Substitutions in a minibinder against 6-carboxy-5,6,7,8-tetrahydropterin synthase

Target, the Chromatiaceae enzyme or possibly one domain of it: MAWRVGSSRGGRTHPRRTGGGHERRFGLAEQTLTRIEISKDYLNFSAGHFTIFSATERENLHGHNFQVRCAVTAAVGPNGLAFDYVELKQVLKALCDTFDEQLLLPELSPYLRLERQQGQVVALFADERMTFLERDVLLLPIRNVTIEELAPLLLERLRDRPELADMRLQRIELGVSSGSGQWAVASSGPPQIGS

Starting binder, 92 residues: GSLYDEYLRVMKEILKEHKDAFKENEGKSDEELLRILLEKYGFRYALYREFRRRNPGNYDKIIRDVYSPDKILDFIRKFRATGDLDALFRFS

Structure prediction before any mutation:
Amino acid sequence: MAWRVGSSRGGRTHPRRTGGGHERRFGLAEQTLTRIEISKDYLNFSAGHFTIFSATERENLHGHNFQVRCAVTAAVGPNGLAFDYVELKQVLKALCDTFDEQLLLPELSPYLRLERQQGQVVALFADERMTFLERDVLLLPIRNVTIEELAPLLLERLRDRPELADMRLQRIELGVSSGSGQWAVASSGPPQIGS
Amino acid sequence: GSLYDEYLRVMKEILKEHKDAFKENEGKSDEELLRILLEKYGFRYALYREFRRRNPGNYDKIIRDVYSPDKILDFIRKFRATGDLDALFRFS
């Protein structure tokens, strides 16, 4: 945006920057955004699960070391910093820890019935009955324990954290993998421009 | 409104979106209709997602306890007995 050269008010005769004559120069509405990727080996959780394919087919119970990564888009402040990287990493680690060393079960599955009985969780699938101690199980509000369902769940929980309110993040991408070669990524906010 | 009122509003909205499923399956038992709603239409997931959309925060336990299959079945039975979604919500 161009400003009129020759404005006599205040003693300046021409714009100082390409963005206009306001001291803030469009910093109010449009800012340069940087996408910052966070991928740390400690952002993981080891958990049991099984995928359910139909009313009569599921995997045998098994486990993965699920890896988590995150990318955020934010404006860079006047000091060259966008947000507190350490705090975001700590929040991500705390989130991962809530899933760690547990059997993950999909409470919203149309094919799996879950009942709580005397400190136990009973899972009913077709004619099968599986019984677990409550302390060994994490019930999740998802349809299937798959990376496609875990990624949006973790993103939602990350975005619910009060620590993120002060970070002013424009876009958050959260990826989950159960092994090499496949990642599911969930994102929020507008599409990232220029990436 | 109360949290119970929001639970009923969400149930009403999701049921309205699925009225054709009720009509297409009117000859089936309540239990078979429940199975179809859960498996084909993802009904319980739709209830959870709509409730959470309207009520940001951690309502996971409440949604799981309020929208259990048994409670949805009870609602199906009441709806089929009256035939009127709007009448049901006037008394709840």

The site on the target combined a loop running from E107 to L112, the nearby strand residue R113, a second loop from P141 to R143, and a helix carrying the acidic E156 and D160. All structures and binding outcomes here were computed predictions, and none was measured.

The starting binder presented mainly its third helix, where R44, Y45 and Y48 gathered around target L108, and R49 and R52 paired with the acidic helix. Binder E39 rested on target P110 and Y111. Further along the binder, D60, R64 and D70 formed salt bridges with target R157, E107 and R113, respectively.

Y48E on the binder sent predicted binding far below that of the starting design. The tyrosine had lain against target L108 and P141, and with glutamate the complex could not be modelled reliably. Trading a broad ring for a carboxylate probably removed cover from these nonpolar residues and put a charge where it would be costly to bury.

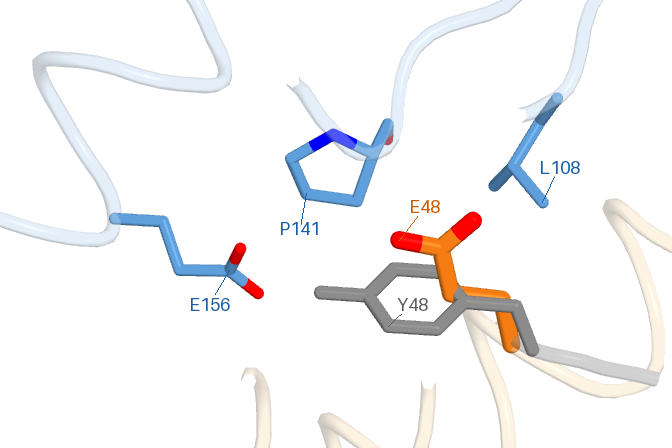
Y48E laid onto the earlier design's pose near target L108, P141 and E156, with the old side chain gray, the new one orange and target residues blue. Each close-up shows one of several predicted models, with close polar atoms joined by dashes; the text counts only contacts that most of the models share.

As for R44S, predicted binding suffered heavily. Binder R44 had donated a hydrogen bond to the backbone of target E107 while leaning on L108. The mutant had no dependable bound structure, but serine was presumably too short to do either job.

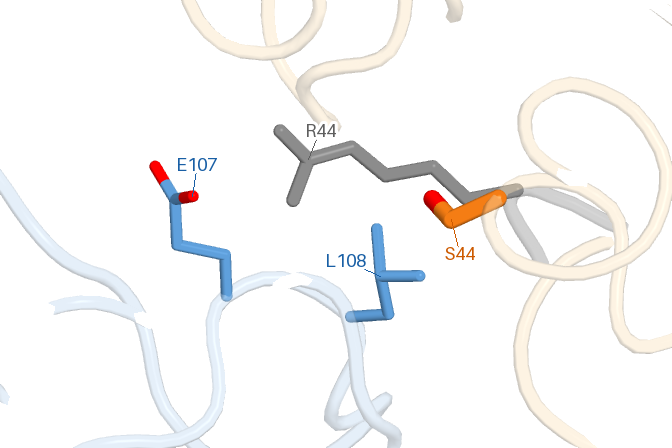
R44S with target E107 and L108.

With L38Q+Y67F+P69I installed, the design was predicted to be a superior binder. Binder L38 had only grazed target P110, whereas Q38 settled against it. Binder positions 67 and 69 had made no lasting contact, but F67 now brushed target L108 and I69 lay against R113. Binder R44 also gained a hydrogen bond to the backbone of target S109. Broader coverage of this loop and strand may have helped, though no single substitution could be credited. All three were carried forward in the best design so far.

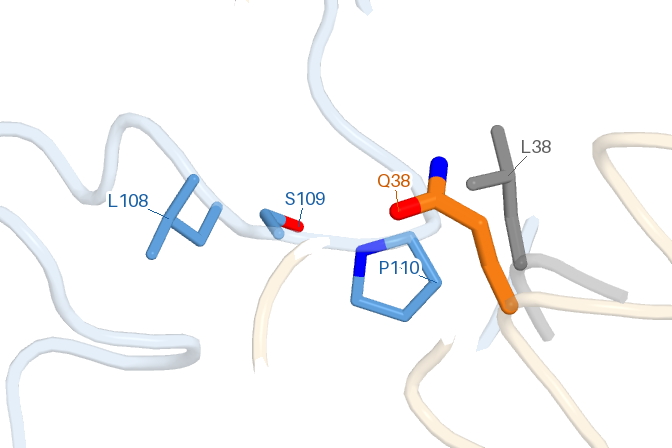
L38Q with target L108, S109 and P110.

R64N weakened predicted affinity for the target. In the best design so far, binder R64 sat against target R116, an apparently awkward meeting of positive charges. N64 instead touched and hydrogen-bonded to target E107. Elsewhere, however, binder R44 lost its bond to the target S109 backbone and binder D70 lost its salt bridge to target R113. These losses may have outweighed the local relief, and the arginine stayed.

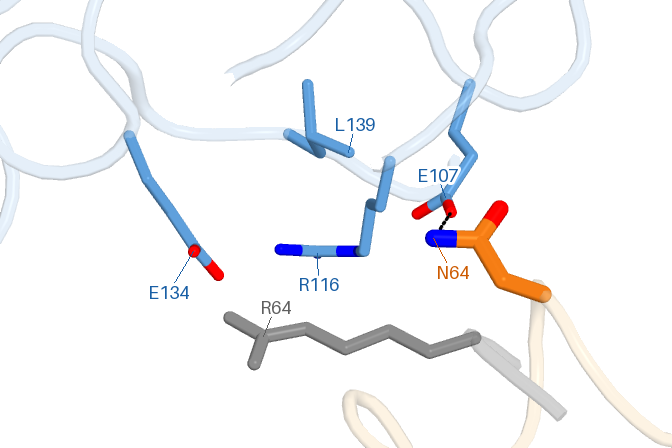
R64N with target E107, R116, E134 and L139.

Y48N lowered predicted binding sharply. No convincing complex emerged to replace the one in which the tyrosine covered target L108 and P141. Since asparagine is neutral, the charge of the earlier glutamate was unlikely to be the whole explanation. Both substitutions had removed a large, flat surface.

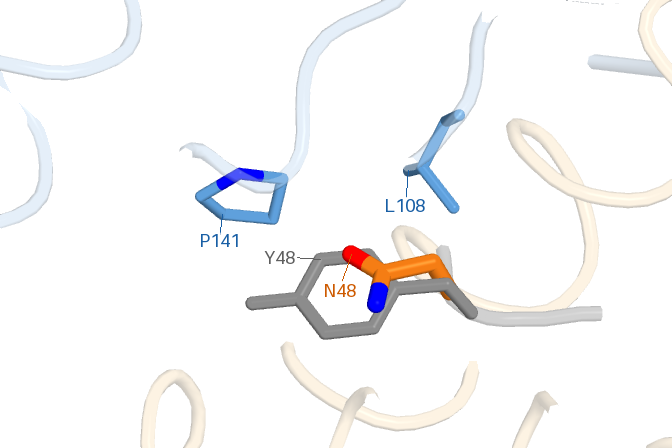
Y48N with target L108 and P141.

E39A was expected to weaken the complex. Binder E39 had rested against target Y111, while alanine only skimmed P110 and Y111, and the bond from binder R44 to the target S109 backbone disappeared. The length of the glutamate probably helped seat the second helix against this loop.

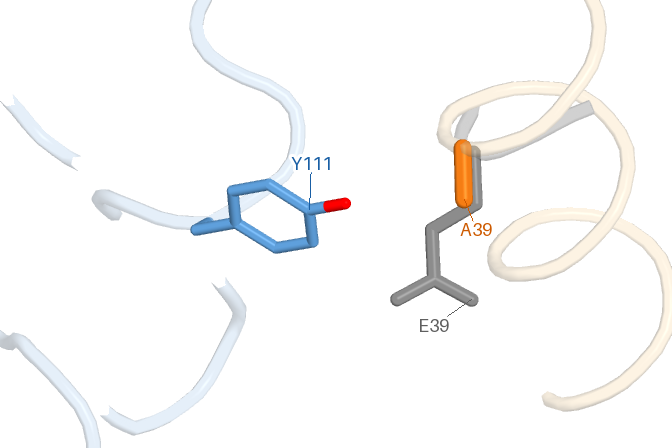
E39A with target Y111.

R44M+Y45D+R64K brought predicted binding far down against the best design so far. Binder R44 had bonded to the backbone of target E107 and S109, Y45 had lain on target L108 and R143, and R64 had touched target R116. The mutant could not be placed with confidence. Methionine lacks arginine's hydrogen-bond donors and aspartate lacks tyrosine's ring, so either could have mattered, but the three effects could not be separated.

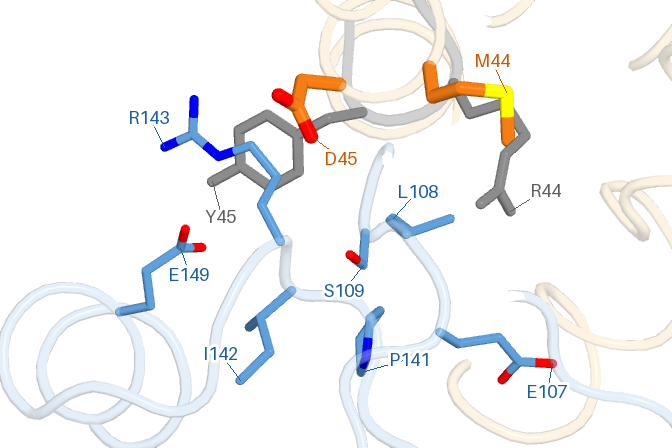
Y45D and R44M laid onto the earlier design's pose, with target E107, L108, S109, P141, I142, R143 and E149.

In the case of I63T, predicted binding improved. The isoleucine, in a binder loop, had pressed against target E107, L108 and P141, yet threonine kept no consistent contact with the target. The gains came from its neighbors. Binder R64 left target R116, lay against P141 and hydrogen-bonded to the L139 backbone, while binder Y59 formed a hydrogen bond to target D160. Binder D60 gave up its salt bridge to target R157. The smaller, more polar residue seemed to let the loop settle into a better arrangement, and T63 was carried forward.

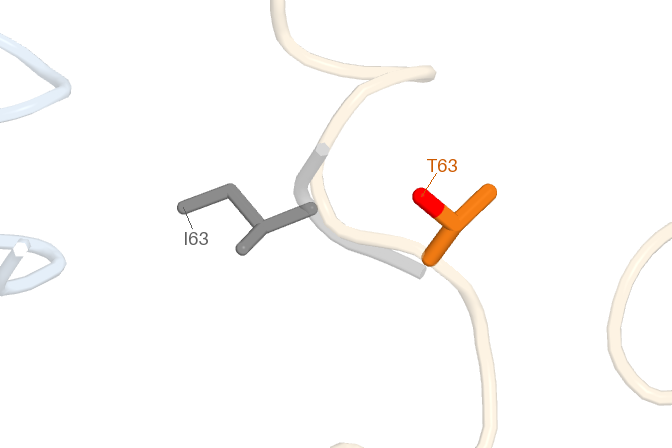
I63T, with the old binder laid onto the new pose and no target residue close enough to draw.

With R49K installed, the design was modelled as an inferior binder. Lysine preserved the arginine's salt bridge to target E156. Binder Y45 picked up contact with target I142, while binder I69 came away from target R113. Positive charge alone appeared insufficient, perhaps because arginine's broad guanidinium group held the helix in a slightly different position.

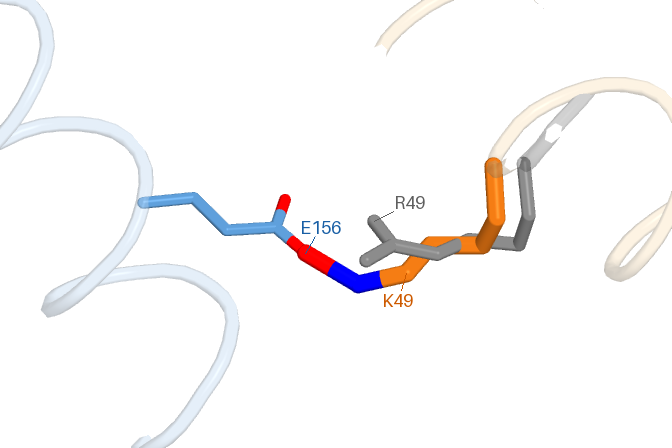
R49K with target E156.

K61E reduced predicted affinity. Neither side chain at this binder loop position stayed in touch with the target, but the mutant lost the hydrogen bond from binder Y59 to target D160 and the contact of binder R64 with target P141. Reversing the charge may have disturbed the loop arrangement that had appeared with T63.

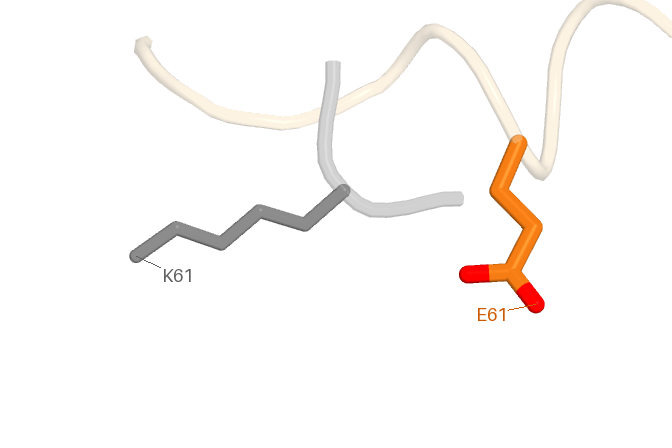
K61E, with the old binder laid onto the new pose and no target residue close enough to draw.

F75L kept predicted binding about steady. Neither phenylalanine nor leucine at this position in the binder's fourth helix engaged the target, consistent with a conservative exchange away from the interface. F75 was retained.

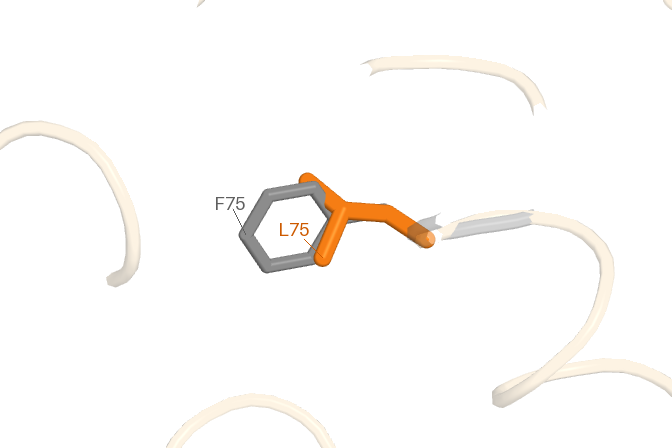
F75L, with no target residue close enough to draw.

R52Y was expected to loosen the complex. Binder R52 had formed salt bridges with target E156 and D160. Tyrosine lay against both and hydrogen-bonded to the E156 backbone and to D160, and the backbone of binder G57 also bonded to target D160. The salt bridges were gone, however, as were the contacts of binder Y59 with target D160 and binder R64 with target P141. Neutral hydrogen bonds were apparently a poor substitute for a positive charge beside this acidic helix.

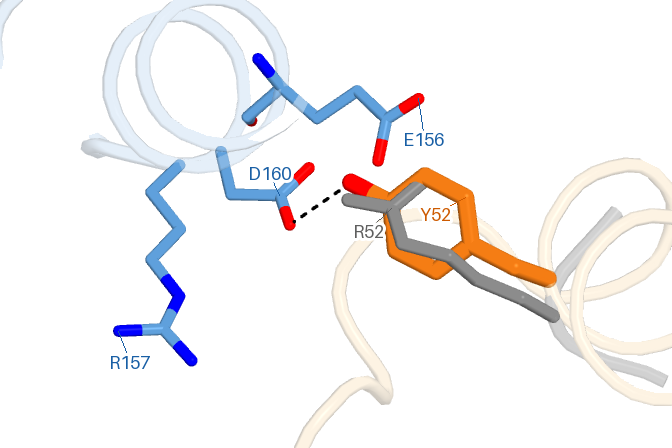
R52Y with target E156, R157 and D160.

R35L took predicted binding up from the best design so far. The arginine, on the binder's second helix, had made no sustained contact, whereas leucine rested on target Y111. A compact hydrophobic side chain probably suited the aromatic ring and extended the interface at its edge. L35 was carried forward.

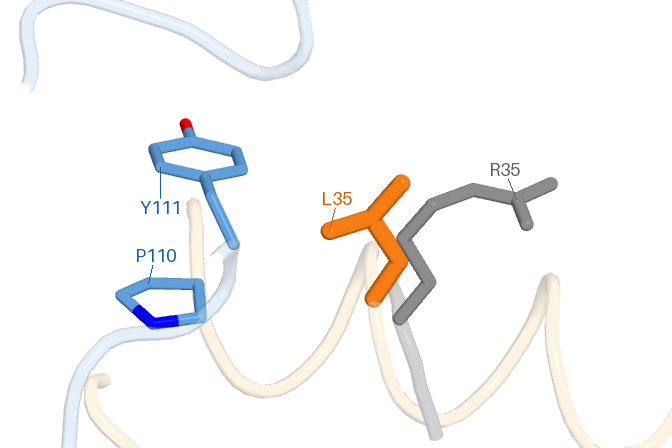
R35L with target P110 and Y111.

With Y45E+R52V+R64K, predicted binding suffered badly. Binder E45 stayed against target R143 and formed a salt bridge with it, but lost the tyrosine's contact with L108. Binder V52 only grazed target E156, giving up the salt bridges to the acidic helix. Binder K64 scarcely reached target E107 and R116, whereas the arginine had paired with E107, lain on P141 and bonded to the L139 backbone. The new ion pair apparently could not offset these losses, although their individual shares were unknown.

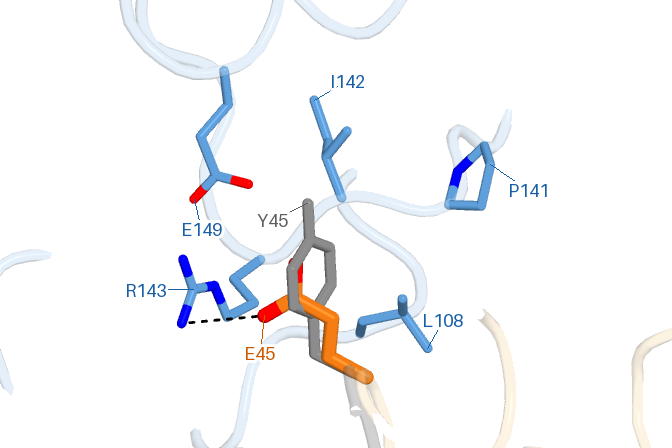
Y45E with target L108, P141, I142, R143 and E149.

With Q38R+Y45A+I69P installed, the design was predicted to be a far poorer binder, and no trustworthy complex was obtained. Binder Q38 had rested on target P110, Y45 on target L108 and R143, and I69 on target R113. Proline at 69 had been tolerated in the starting design, which made the loss of the Y45 ring a plausible suspect, but that substitution was not tested alone.

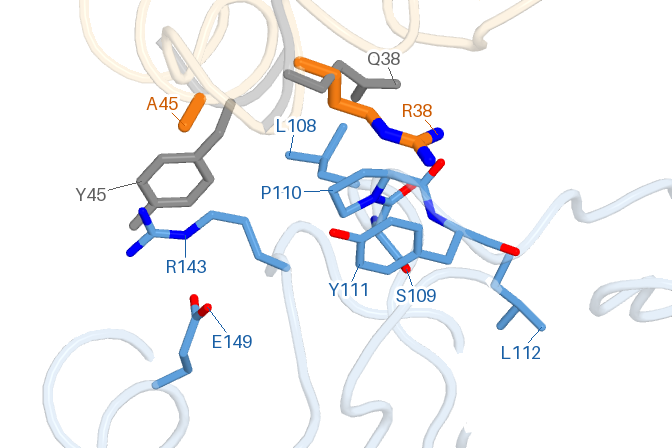
Y45A and Q38R laid onto the earlier design's pose, with target L108, S109, P110, Y111, L112, R143 and E149.

Y48H weakened predicted affinity. Histidine still lay against target L108 and P141, as tyrosine had, but binder R64 lost its contact with P141. The drop was milder than those seen with glutamate and asparagine in earlier backgrounds. Together, the three suggested that a ring preserved the packing, and that the larger, less polar tyrosine did it best.

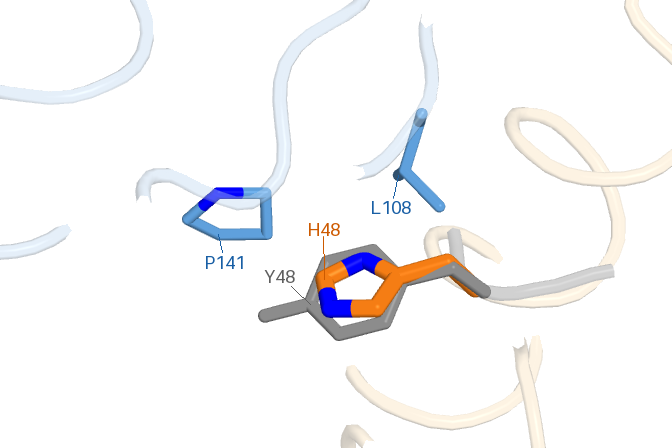
Y48H with target L108 and P141.

The best design overall carried R35L+L38Q+I63T+Y67F+P69I. It had a confidently modelled interface and was predicted to bind far better than the starting design.

Final binder: GSLYDEYLRVMKEILKEHKDAFKENEGKSDEELLLILQEKYGFRYALYREFRRRNPGNYDKITRDVFSIDKILDFIRKFRATGDLDALFRFS

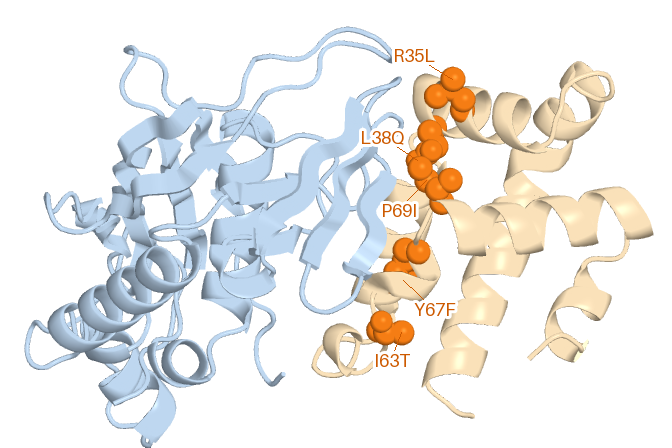
The whole final complex, with the target pale blue, the binder pale orange and the side chains that differ from the start as orange spheres.

For this target, the predictions favored a core built around its L108 and P141: tyrosine at binder 48 to cover both, and arginine at binder 44 to reach the E107 and S109 backbone. Tyrosine at binder 45 appeared to belong to that core, although it was only replaced in combinations. Opposite the target's acidic E156 and D160, they favored arginines at binder 49 and 52.

At the edges, the predictions favored leucine at binder 35 and glutamate at 39 against target Y111. Binder Q38 on target P110 and I69 on target R113 were supported only as a group with F67, and binder D70 supplied a salt bridge to R113. In the binder loop, threonine was preferred to isoleucine at 63, with Y59 reaching target D160 and R64 reaching target E107, L139 and P141. The predictions argued against small polar or acidic residues at binder 48, shortening 39, 44 or 64, removing the charge at 52, and reversing it at 61, even though that side chain made no lasting contact with the target.